Redesigning an antibody Fv against a bacterial deaminase-reductase domain protein

The target was a bacterial bifunctional deaminase-reductase C-terminal domain-containing protein from the Terrabacteria group, with this sequence: MPKVIYYVASSLDGFIATEDNSLDWLLSFGFASFQDHYDSFIAGIGAIIMGAETYEWIRREQPGTWDYGELPCLVLTHRELQAPPGSGVRFVSGDPEPILEEAMLHAGGRNVWVVGGGDVAAQFADAGLLDELWITYMPVALGTGRPLLPVRNPISGMHLVGTTSFNGGAAELRFARG

The starting binder was this antibody Fv: VH: EVQLVESGGGLVQPGGSLRLSCAASGFTISHHRIHWVRQAPGKGLEWVGWIRSYNGNTDYADSVKGRFTISADTSKNTAYLQMNSLRAEDTAVYYCARSFFFEYYWGQGTLVTVSS VL: DIQMTQSPSSLSASVGDRVTITCRASQDIRRNLAWYQQKPGKAPKLLIYSAKYLESGVPSRFSGSGSGTDFTLTISSLQPEDFATYYCQQYGSSNLTFGQGTKVEIK

In silico complex, binder last:
Amino acid sequence: MPKVIYYVASSLDGFIATEDNSLDWLLSFGFASFQDHYDSFIAGIGAIIMGAETYEWIRREQPGTWDYGELPCLVLTHRELQAPPGSGVRFVSGDPEPILEEAMLHAGGRNVWVVGGGDVAAQFADAGLLDELWITYMPVALGTGRPLLPVRNPISGMHLVGTTSFNGGAAELRFARG
Amino acid sequence: EVQLVESGGGLVQPGGSLRLSCAASGFTISHHRIHWVRQAPGKGLEWVGWIRSYNGNTDYADSVKGRFTISADTSKNTAYLQMNSLRAEDTAVYYCARSFFFEYYWGQGTLVTVSS
Amino acid sequence: DIQMTQSPSSLSASVGDRVTITCRASQDIRRNLAWYQQKPGKAPKLLIYSAKYLESGVPSRFSGSGSGTDFTLTISSLQPEDFATYYCQQYGSSNLTFGQGTKVEIK
């Protein structure tokens, strides 16, 4: 059964970005220690979903590349944005359930990755559509920022199904629904 | 681990042809752009071109347009640089590289010598 | 294409010296700049990405700064293993370009 996975990095105190959407606190740790884990994760992914702020951040910060290749990618926005040439990017709006159905159709029996941000992940969580949380905690506290998972209603019944430690002091916790 | 291994370099006469290979392991090239970069003896680094293997899109530096072709075989997880109409100034170590978010990973290079 | 102008082209320094290398882009590349170290016969080794962040395993004596068009690599106290050629590289567009390099030699 394909899973819907929120795979993201967080500060120790539960933020995914500063209030002004900076990721400098995360970028300073580099990516080398996480590469094998990411490559294993992405190999099981058939489609991705992200919000417009996340999409625009990626396009701005990596202007000559699109690291997701041709993976189907649904970007939640009402705006007319441009997709990277040769990408699987589509711009969609509306309720989480139809959006997930479209993503699952394209995923071909593989998992769906909700990239973020936290508001988008919370929409899927509030609709009962997130199956797993893969949260990498970076050894930093931000004090304020964009919340990791700002659900409207508390979520319970999650179980720890794994952990991974990384060089540099980061650790991933993986939770799954019961 | 991520590895890129270049091969196929050697001695070739001006006007000749040579094909270089960039064999990837530890990742799938279809999700990445693969770049070719060269370095003439005692000189700096010069970008040659790139390929996005999933759709075949390429781009090239002006110095090699029309003479060099980048291709990929995703079933072999390998990118290629076909070099035609070689000139003495194409003598260089040729590297392949790929990005991972904000970082680039390089192979060890393969030497191409264009000489009579 | 975005041109990268690196200076100086070479410098002589002693162990323990502070070394500064600059790189200028012909247009705004934000922080999309990397610094590489290359020793003879070896592939370039990444030192700095996104203008200021150290690659894993790179000594803290290396630092990068700048954004937009003007960038600096600093070695705070030069060590014997730091005698090499250094390159800046922009990735603010799909076509990569490099500075011409700075050779750091022992005085």
């Amino acid at each position: 059964m394909p899973k819907v996975i929120y795979y993201v990095a967080s500060s120790l105190d539960g933020f995914i970005a500063t209030e002004d959407n900076s990721l400098d606190w995360l970028l300073s740790f580099g990516f080398a220690s996480f590469q094998d884990h990411y490559d294993s994760f992405i190999a099981g992914i058939g489609a991705i979903i992200m919000g417009a702020e996340t999409y625009e951040w990626i396009r701005r910060e990596q202007p000559g590349t699109w690291d997701y290749g041709e993976l189907p990618c649904l970007v939640l926005t009402h705006r007319e944005l441009q997709a990277p040439p040769g990408s699987g990017v589509r711009f969609v709006s509306g309720d989480p359930e139809p959006i997930l159905e479209e993503a699952m159709l394209h995923a071909g029996g593989r998992n769906v990755w909700v990239v973020g941000g936290g508001d988008v992940a919370a929409q899927f969580a509030d609709a009962g559509l997130l199956d797993e949380l893969w949260i990498t905690y970076m050894p930093v506290a931000l004090g304020t920022g964009r919340p990791l998972l700002p659900v409207r209603n508390p979520i319970s019944g999650m179980h720890l199904v794994g952990t991974t430690s990384f060089n540099g002091g980061a650790a991933e916790l993986r939770f799954a629904r019961g | 681990e991520v590895q890129l291994v270049e091969s196929g370099g050697g001695l070739v006469q001006p006007g000749g042809s040579l094909r270089l290979s960039c064999a990837a392991s530890g990742f799938t090239i279809s999700h990445h752009r693969i770049h070719w970069v060269r370095q003439a003896p005692g000189k700096g680094l010069e970008w040659v071109g790139w390929i996005r293997s999933y759709n075949g899109n390429t781009d090239y530096a002006d110095s090699v347009k029309g003479r060099f072709t980048i291709s990929a075989d995703t079933s072999k997880n390998t990118a290629y640089l076909q070099m035609n109409s070689l000139r003495a100034e194409d003598t260089a170590v040729y590297y392949c590289a790929r990005s991972f978010f904000f970082e680039y990973y390089w192979g060890q290079g393969t030497l191409v010598t264009v000489s009579s | 294409d975005i041109q990268m102008t690196q200076s100086p082209s070479s410098l002589s320094a002693s162990v323990g010296d502070r070394v500064t290398i600059t790189c200028r882009a012909s247009q705004d590349i934000r922080r999309n700049l990397a610094w590489y170290q290359q020793k003879p016969g070896k592939a370039p080794k990444l030192l700095i990405y996104s203008a200021k962040y150290l690659e894993s395993g790179v000594p803290s004596r290396f630092s990068g700064s700048g954004s937009g068009t003007d960038f600096t690599l600093t070695i705070s106290s030069l060590q014997p293993e730091d005698f090499a050629t250094y390159y800046c590289q922009q990735y603010g567009s799909s076509n990569l370009t490099f500075g011409q390099g700075t050779k750091v030699e022992i005085k």

The site took in two main stretches of the target. One, largely helical, ran from D24 to A43 and mixed acidic residues with hydrophobic ones such as L27, F31 and Y38. The other began in a helix at R60 and E61 and continued as a loop from Q62 to L71, with G86 nearby.

All the complexes were models, and every outcome was predicted from them rather than measured. Antibody residues here carry the label heavy or light, unlabeled residues belong to the target, and numbering is sequential along each chain.

The first mutant, heavy N55D, ranked far better than the start. The starting antibody could not be placed reliably on the target, whereas the mutant could. Yet the new aspartate, in CDR-H2, only grazed E70 and G86, so its contacts did not explain the gain. The mutation was kept.

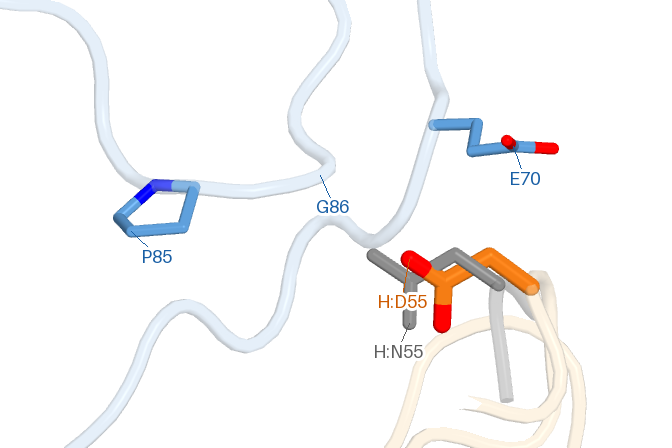
Heavy N55D beside E70, P85 and G86, with the old side chain in gray, the new one in orange and target residues in blue. In every panel, a dashed line is a polar contact in that particular model; the text goes by what most predictions agree on, which may be fewer bonds.

With heavy R33H + light Y53F added, predicted binding was stronger. In CDR-H1, the arginine had hydrogen-bonded to the G64 backbone, while the histidine merely brushed G64, T65 and W66. In CDR-L2, removing the tyrosine hydroxyl cost a hydrogen bond to D24, but the ring still lay against D24, L27 and S28. Elsewhere, light K52 and light R31 formed salt bridges with D24 and E61 respectively, and heavy R98 gained a hydrogen bond to Q35. These may have outweighed the losses, though neither mutation could be credited alone. Both were carried forward.

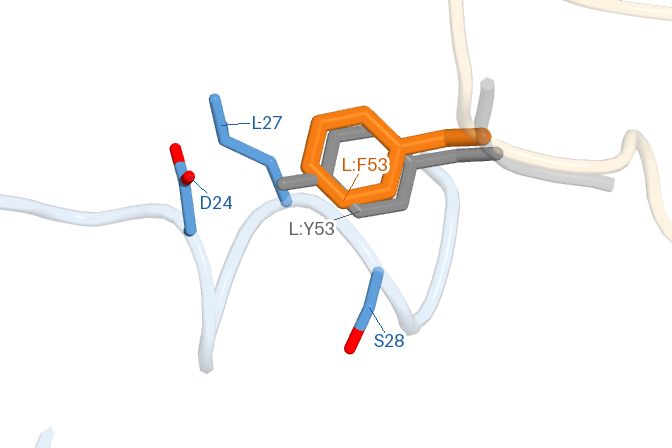
Light Y53F with target residues D24, L27 and S28.

Heavy F101M, in CDR-H3, was predicted to be neutral. Phenylalanine had rested against F31 and Y38, and methionine kept only F31. A flexible hydrophobic side chain apparently served about as well as the ring. The best design so far stayed as it was.

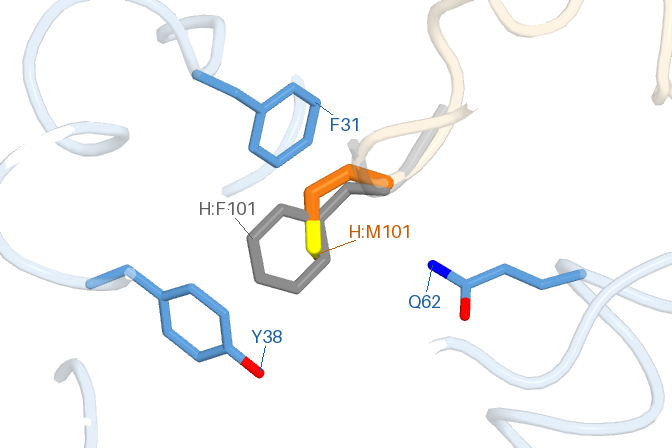
Heavy F101M near F31, Y38 and Q62.

Next came heavy N57K + heavy F102L + light R30Y, and computed binding went up. Heavy position 57 made no lasting contact with either side chain. The leucine in CDR-H3 held on to L27, F31 and E61 while giving up W57 and Q62. In CDR-L1, the arginine had formed a salt bridge with E61 but sat close to the positive R60; tyrosine lay against both and hydrogen-bonded to E61. Relief of that repulsion may have contributed, as may new hydrogen bonds to Q62 from heavy Y104 and the heavy F101 backbone. This mutant became the best design so far.

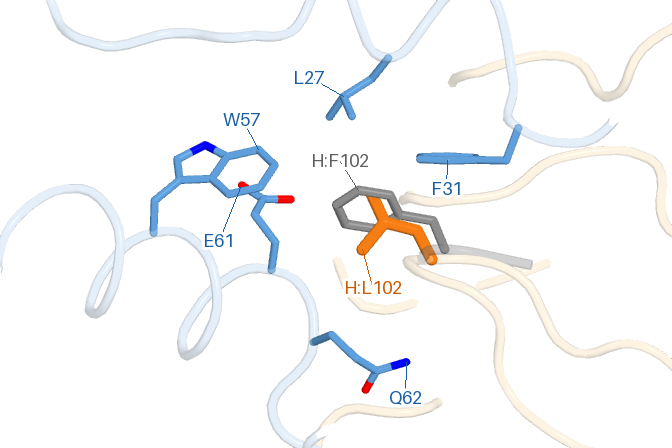
Heavy F102L among L27, F31, W57, E61 and Q62.

Heavy H33F + heavy L102I + heavy Y105D ranked worse and was dropped. The phenylalanine still met T65, and the isoleucine had the same partners as leucine. The aspartate, however, lost the contact that heavy Y105 had made from CDR-H3 to Q35, and heavy H31 came away from Y68. Those losses were plausible causes, but the three mutations were not separated.

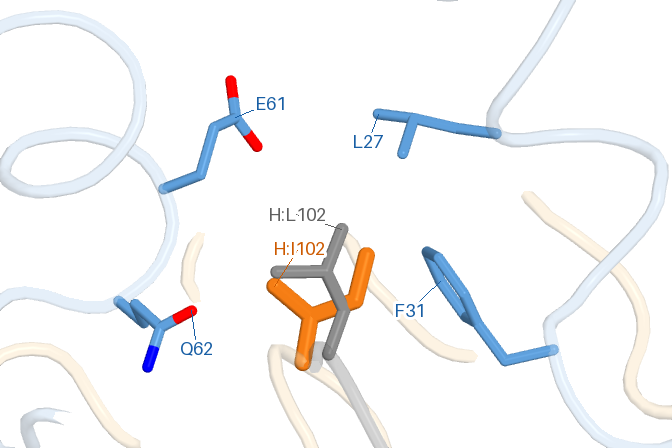
Heavy L102I with L27, F31, E61 and Q62.

The calculation also disfavored heavy Y104S. This CDR-H3 tyrosine had hydrogen-bonded to Q62, and the much shorter serine found no stable partner. Contacts shifted elsewhere too, so the ring may have helped position the loop as well as reaching the target. The tyrosine stayed.

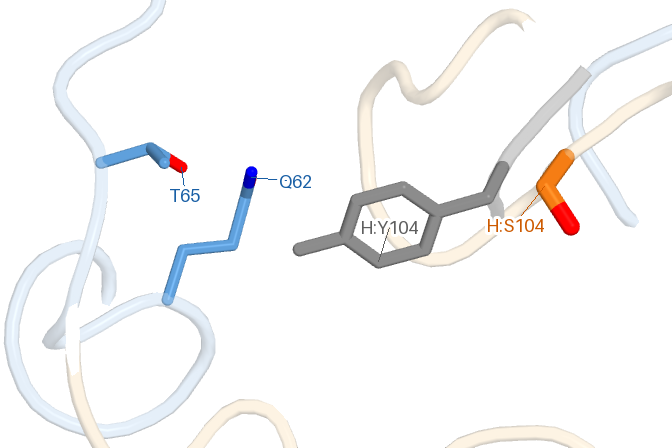
Heavy Y104S beside Q62 and T65.

Heavy R52F + light N32S was predicted to be beneficial. In CDR-H2, arginine had leaned on P85, whereas phenylalanine lay along D67, Y68 and G69, a stretch of loop that could suit a flat ring. In CDR-L1, asparagine had touched P63 and hydrogen-bonded to the backbones of R60 and E61; serine kept just the bond to E61. CDR-H1 meanwhile gained contacts with Q35, D39 and I42. Both mutations entered the best design so far.

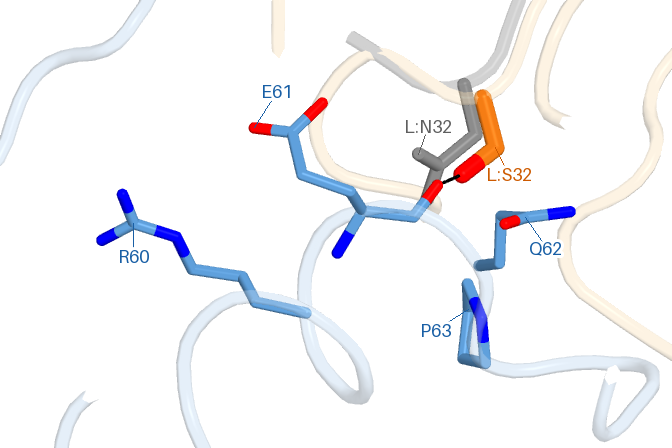
Light N32S alongside R60, E61, Q62 and P63.

Light S93T, in CDR-L3, left computed binding about the same and was not adopted. Serine and threonine each only skimmed G64, so the extra methyl group seemed to have little to act on.

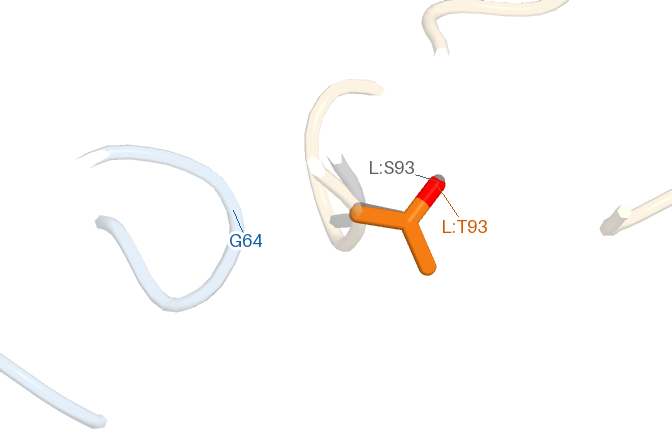
Light S93T next to G64.

With heavy L102F + light S32E, predicted binding was far weaker. The restored phenylalanine kept the leucine's partners, by then L27, F31 and Q62, and added E61. The glutamate lost serine's backbone hydrogen bond and put a negative charge beside E61. Since earlier designs had accommodated heavy F102, charge repulsion was the likelier cause, though it was not isolated. Neither mutation was kept.

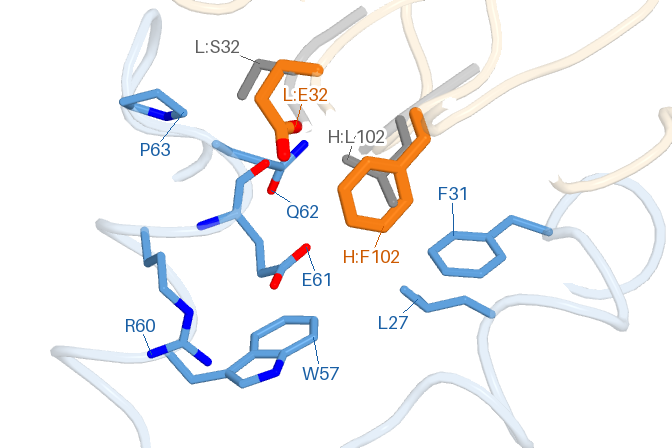
Heavy L102F + light S32E with L27, F31, W57, R60, E61, Q62 and P63.

Heavy H32R + light S32N ranked about level with the best design so far. In CDR-H1, arginine exchanged histidine's hydrogen bonds to Q35 and D39 for a salt bridge with D39, while the heavy T28 backbone lost its bond to that residue. The asparagine recovered its earlier contacts with R60 and P63. Either both exchanges were roughly even or their effects canceled, and the pair was set aside.

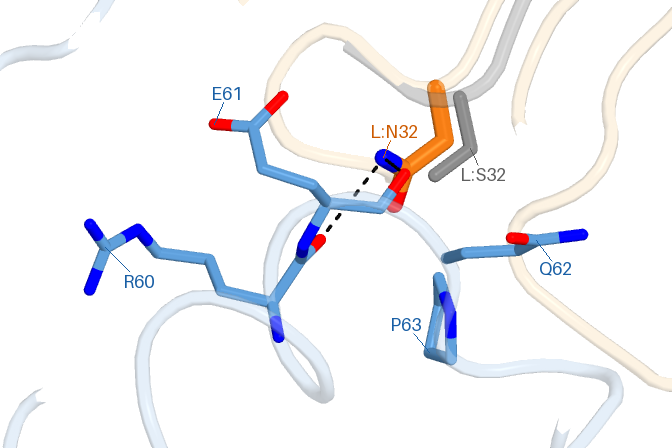
Light S32N near R60, E61, Q62 and P63.

Heavy H33Y was likewise predicted to be neutral. Tyrosine preserved the contact with T65, reached W66 and hydrogen-bonded to its backbone. The added contacts brought no clear gain, perhaps because a hydroxyl must give up bonds to water in order to make one at an interface. Histidine was retained.

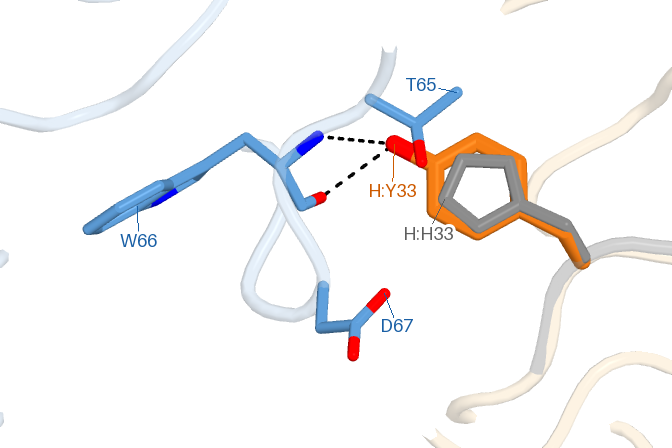
Heavy H33Y with T65, W66 and D67.

For light Y30D + light S32R, computed binding went down sharply. The tyrosine had rested on R60 and hydrogen-bonded to E61; aspartate did neither and brought its own negative charge close to E61. The arginine pressed against E61 and P63 and bonded to the R60 backbone in place of serine's bond to E61, but formed no salt bridge. Repulsion at one position and bulk at the other could both have mattered. The mutant was discarded.

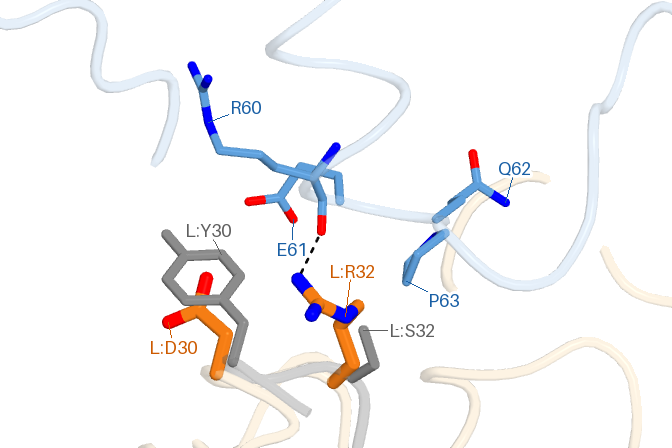
Light Y30D + light S32R beside R60, E61, Q62 and P63.

Light Y30F made essentially no difference to the ranking, and tyrosine stayed. The ring remained on R60 while the hydrogen bond to E61 disappeared. That suggested the hydroxyl was dispensable, and that losing this bond had not been the main trouble with the preceding mutant.

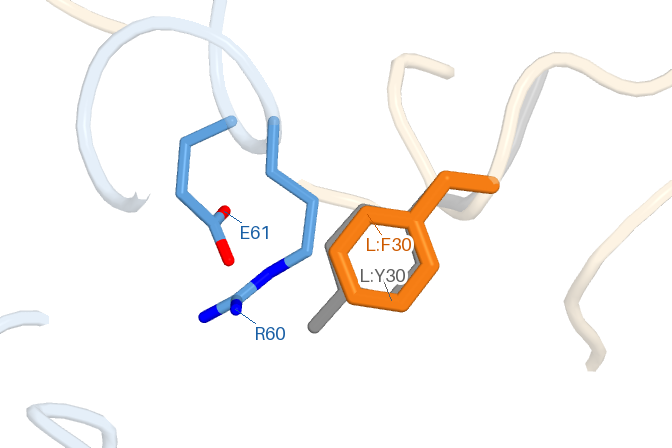
Light Y30F with R60 and E61.

Heavy F100N + light S32R ranked far worse and was rejected. The antibody no longer settled into a reliable position, so there were no new contacts to read. Heavy F100, in CDR-H3, had nestled against F31, Q35 and Y38, and a small polar asparagine would be a poor substitute on so aromatic a surface. But light S32R had now appeared in two strongly disfavored mutants, so the drop could not be assigned to the lost ring alone.

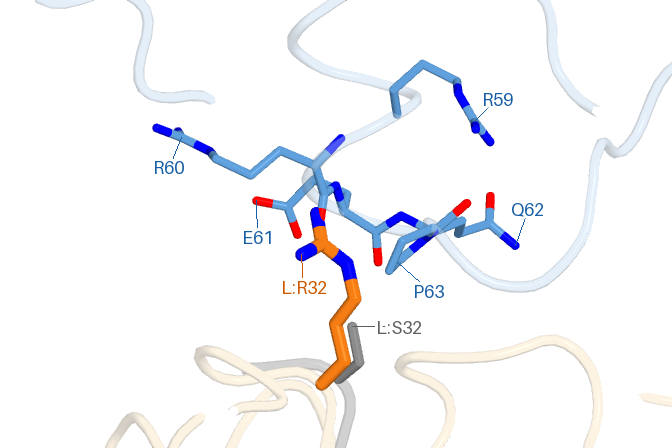
Light S32R, with the mutant laid onto the earlier design's pose, near R59, R60, E61, Q62 and P63.

Light F53N was predicted to be deleterious. Asparagine offered a hydrogen bond to D24 in place of the ring's broad contact with D24, L27 and S28, and CDR-H3 lost contacts with L27, Q35 and Q62. Tyrosine and phenylalanine had both covered this patch, so coverage appeared to matter more than the polar bond. Phenylalanine remained.

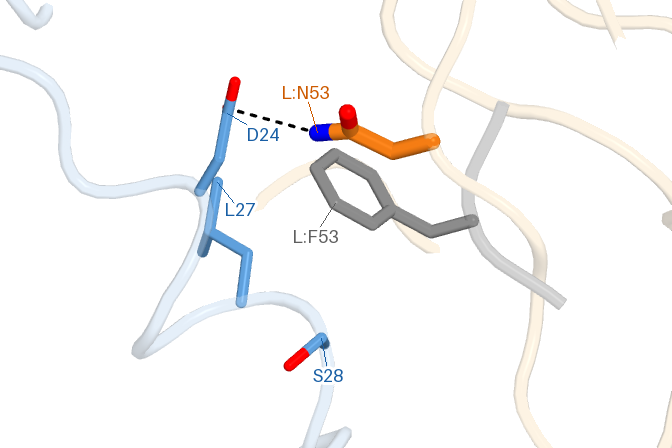
Light F53N alongside D24, L27 and S28.

Heavy R98L + light F53G was strongly disfavored by the calculation and was not kept. At the base of CDR-H3, leucine could not reproduce arginine's hydrogen bond to Q35 and scarcely reached it. Glycine left D24, L27 and S28 without their ring, and heavy L102 lost touch with F31. The result fitted the importance of the light-chain ring, although the arginine's share was unknown.

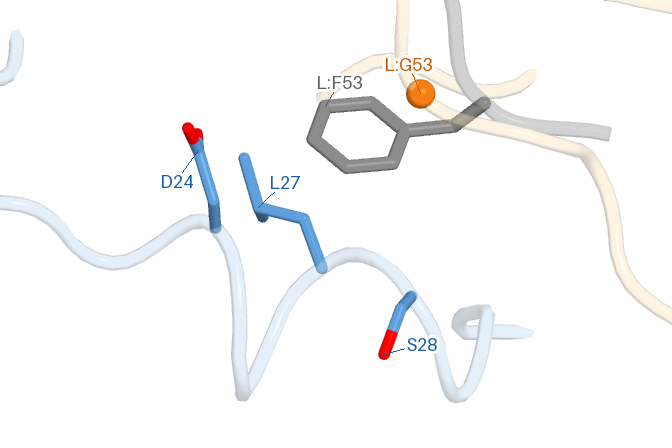
Light F53G with D24, L27 and S28.

The best design overall was therefore the one completed by heavy R52F + light N32S. It carried heavy R33H + R52F + N55D + N57K + F102L and light R30Y + N32S + Y53F, ranked far better than the start, and had a confidently modeled interface.

Its sequence was: VH: EVQLVESGGGLVQPGGSLRLSCAASGFTISHHHIHWVRQAPGKGLEWVGWIFSYDGKTDYADSVKGRFTISADTSKNTAYLQMNSLRAEDTAVYYCARSFFLEYYWGQGTLVTVSS VL: DIQMTQSPSSLSASVGDRVTITCRASQDIYRSLAWYQQKPGKAPKLLIYSAKFLESGVPSRFSGSGSGTDFTLTISSLQPEDFATYYCQQYGSSNLTFGQGTKVEIK

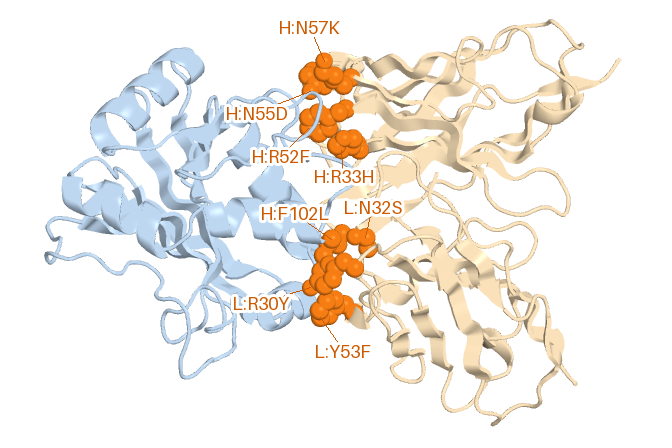
The whole final complex, with the target in pale blue, the binder in pale orange and side chains that differ from the start as orange spheres.

What, then, did this target want? The predictions favored hydrophobic cover for its helical stretch: heavy F100, heavy F101 and heavy L102 around F31, and an aromatic ring at light 53 across D24, L27 and S28. Methionine was an acceptable substitute at heavy 101. Polar partners surrounded that core, with heavy R98 bonding to Q35, heavy H32 to Q35 and D39, light K52 pairing with D24, and light R31 with both D24 and E61.

Along the other stretch, the favored designs had a ring at light 30 against R60, a small neutral hydrogen-bonding residue at light 32, and phenylalanine at heavy 52 along D67 to G69, though the benefit of each was seen only in combination. Tyrosine was preferred to serine at heavy 104. Aspartate was strongly preferred to asparagine at heavy 55, for unclear reasons; it ended up bonded to the E70 backbone despite their like charges, with heavy K57 forming a salt bridge to E70.

The predictions argued against acidic residues at light 30 or light 32 beside E61, arginine at light 32, and stripping away the ring at heavy 100 or the arginine at heavy 98, all on the evidence of combined mutants. The most direct warnings came from single mutations: replacing the ring at light 53 or heavy 104 with a small polar side chain weakened predicted binding.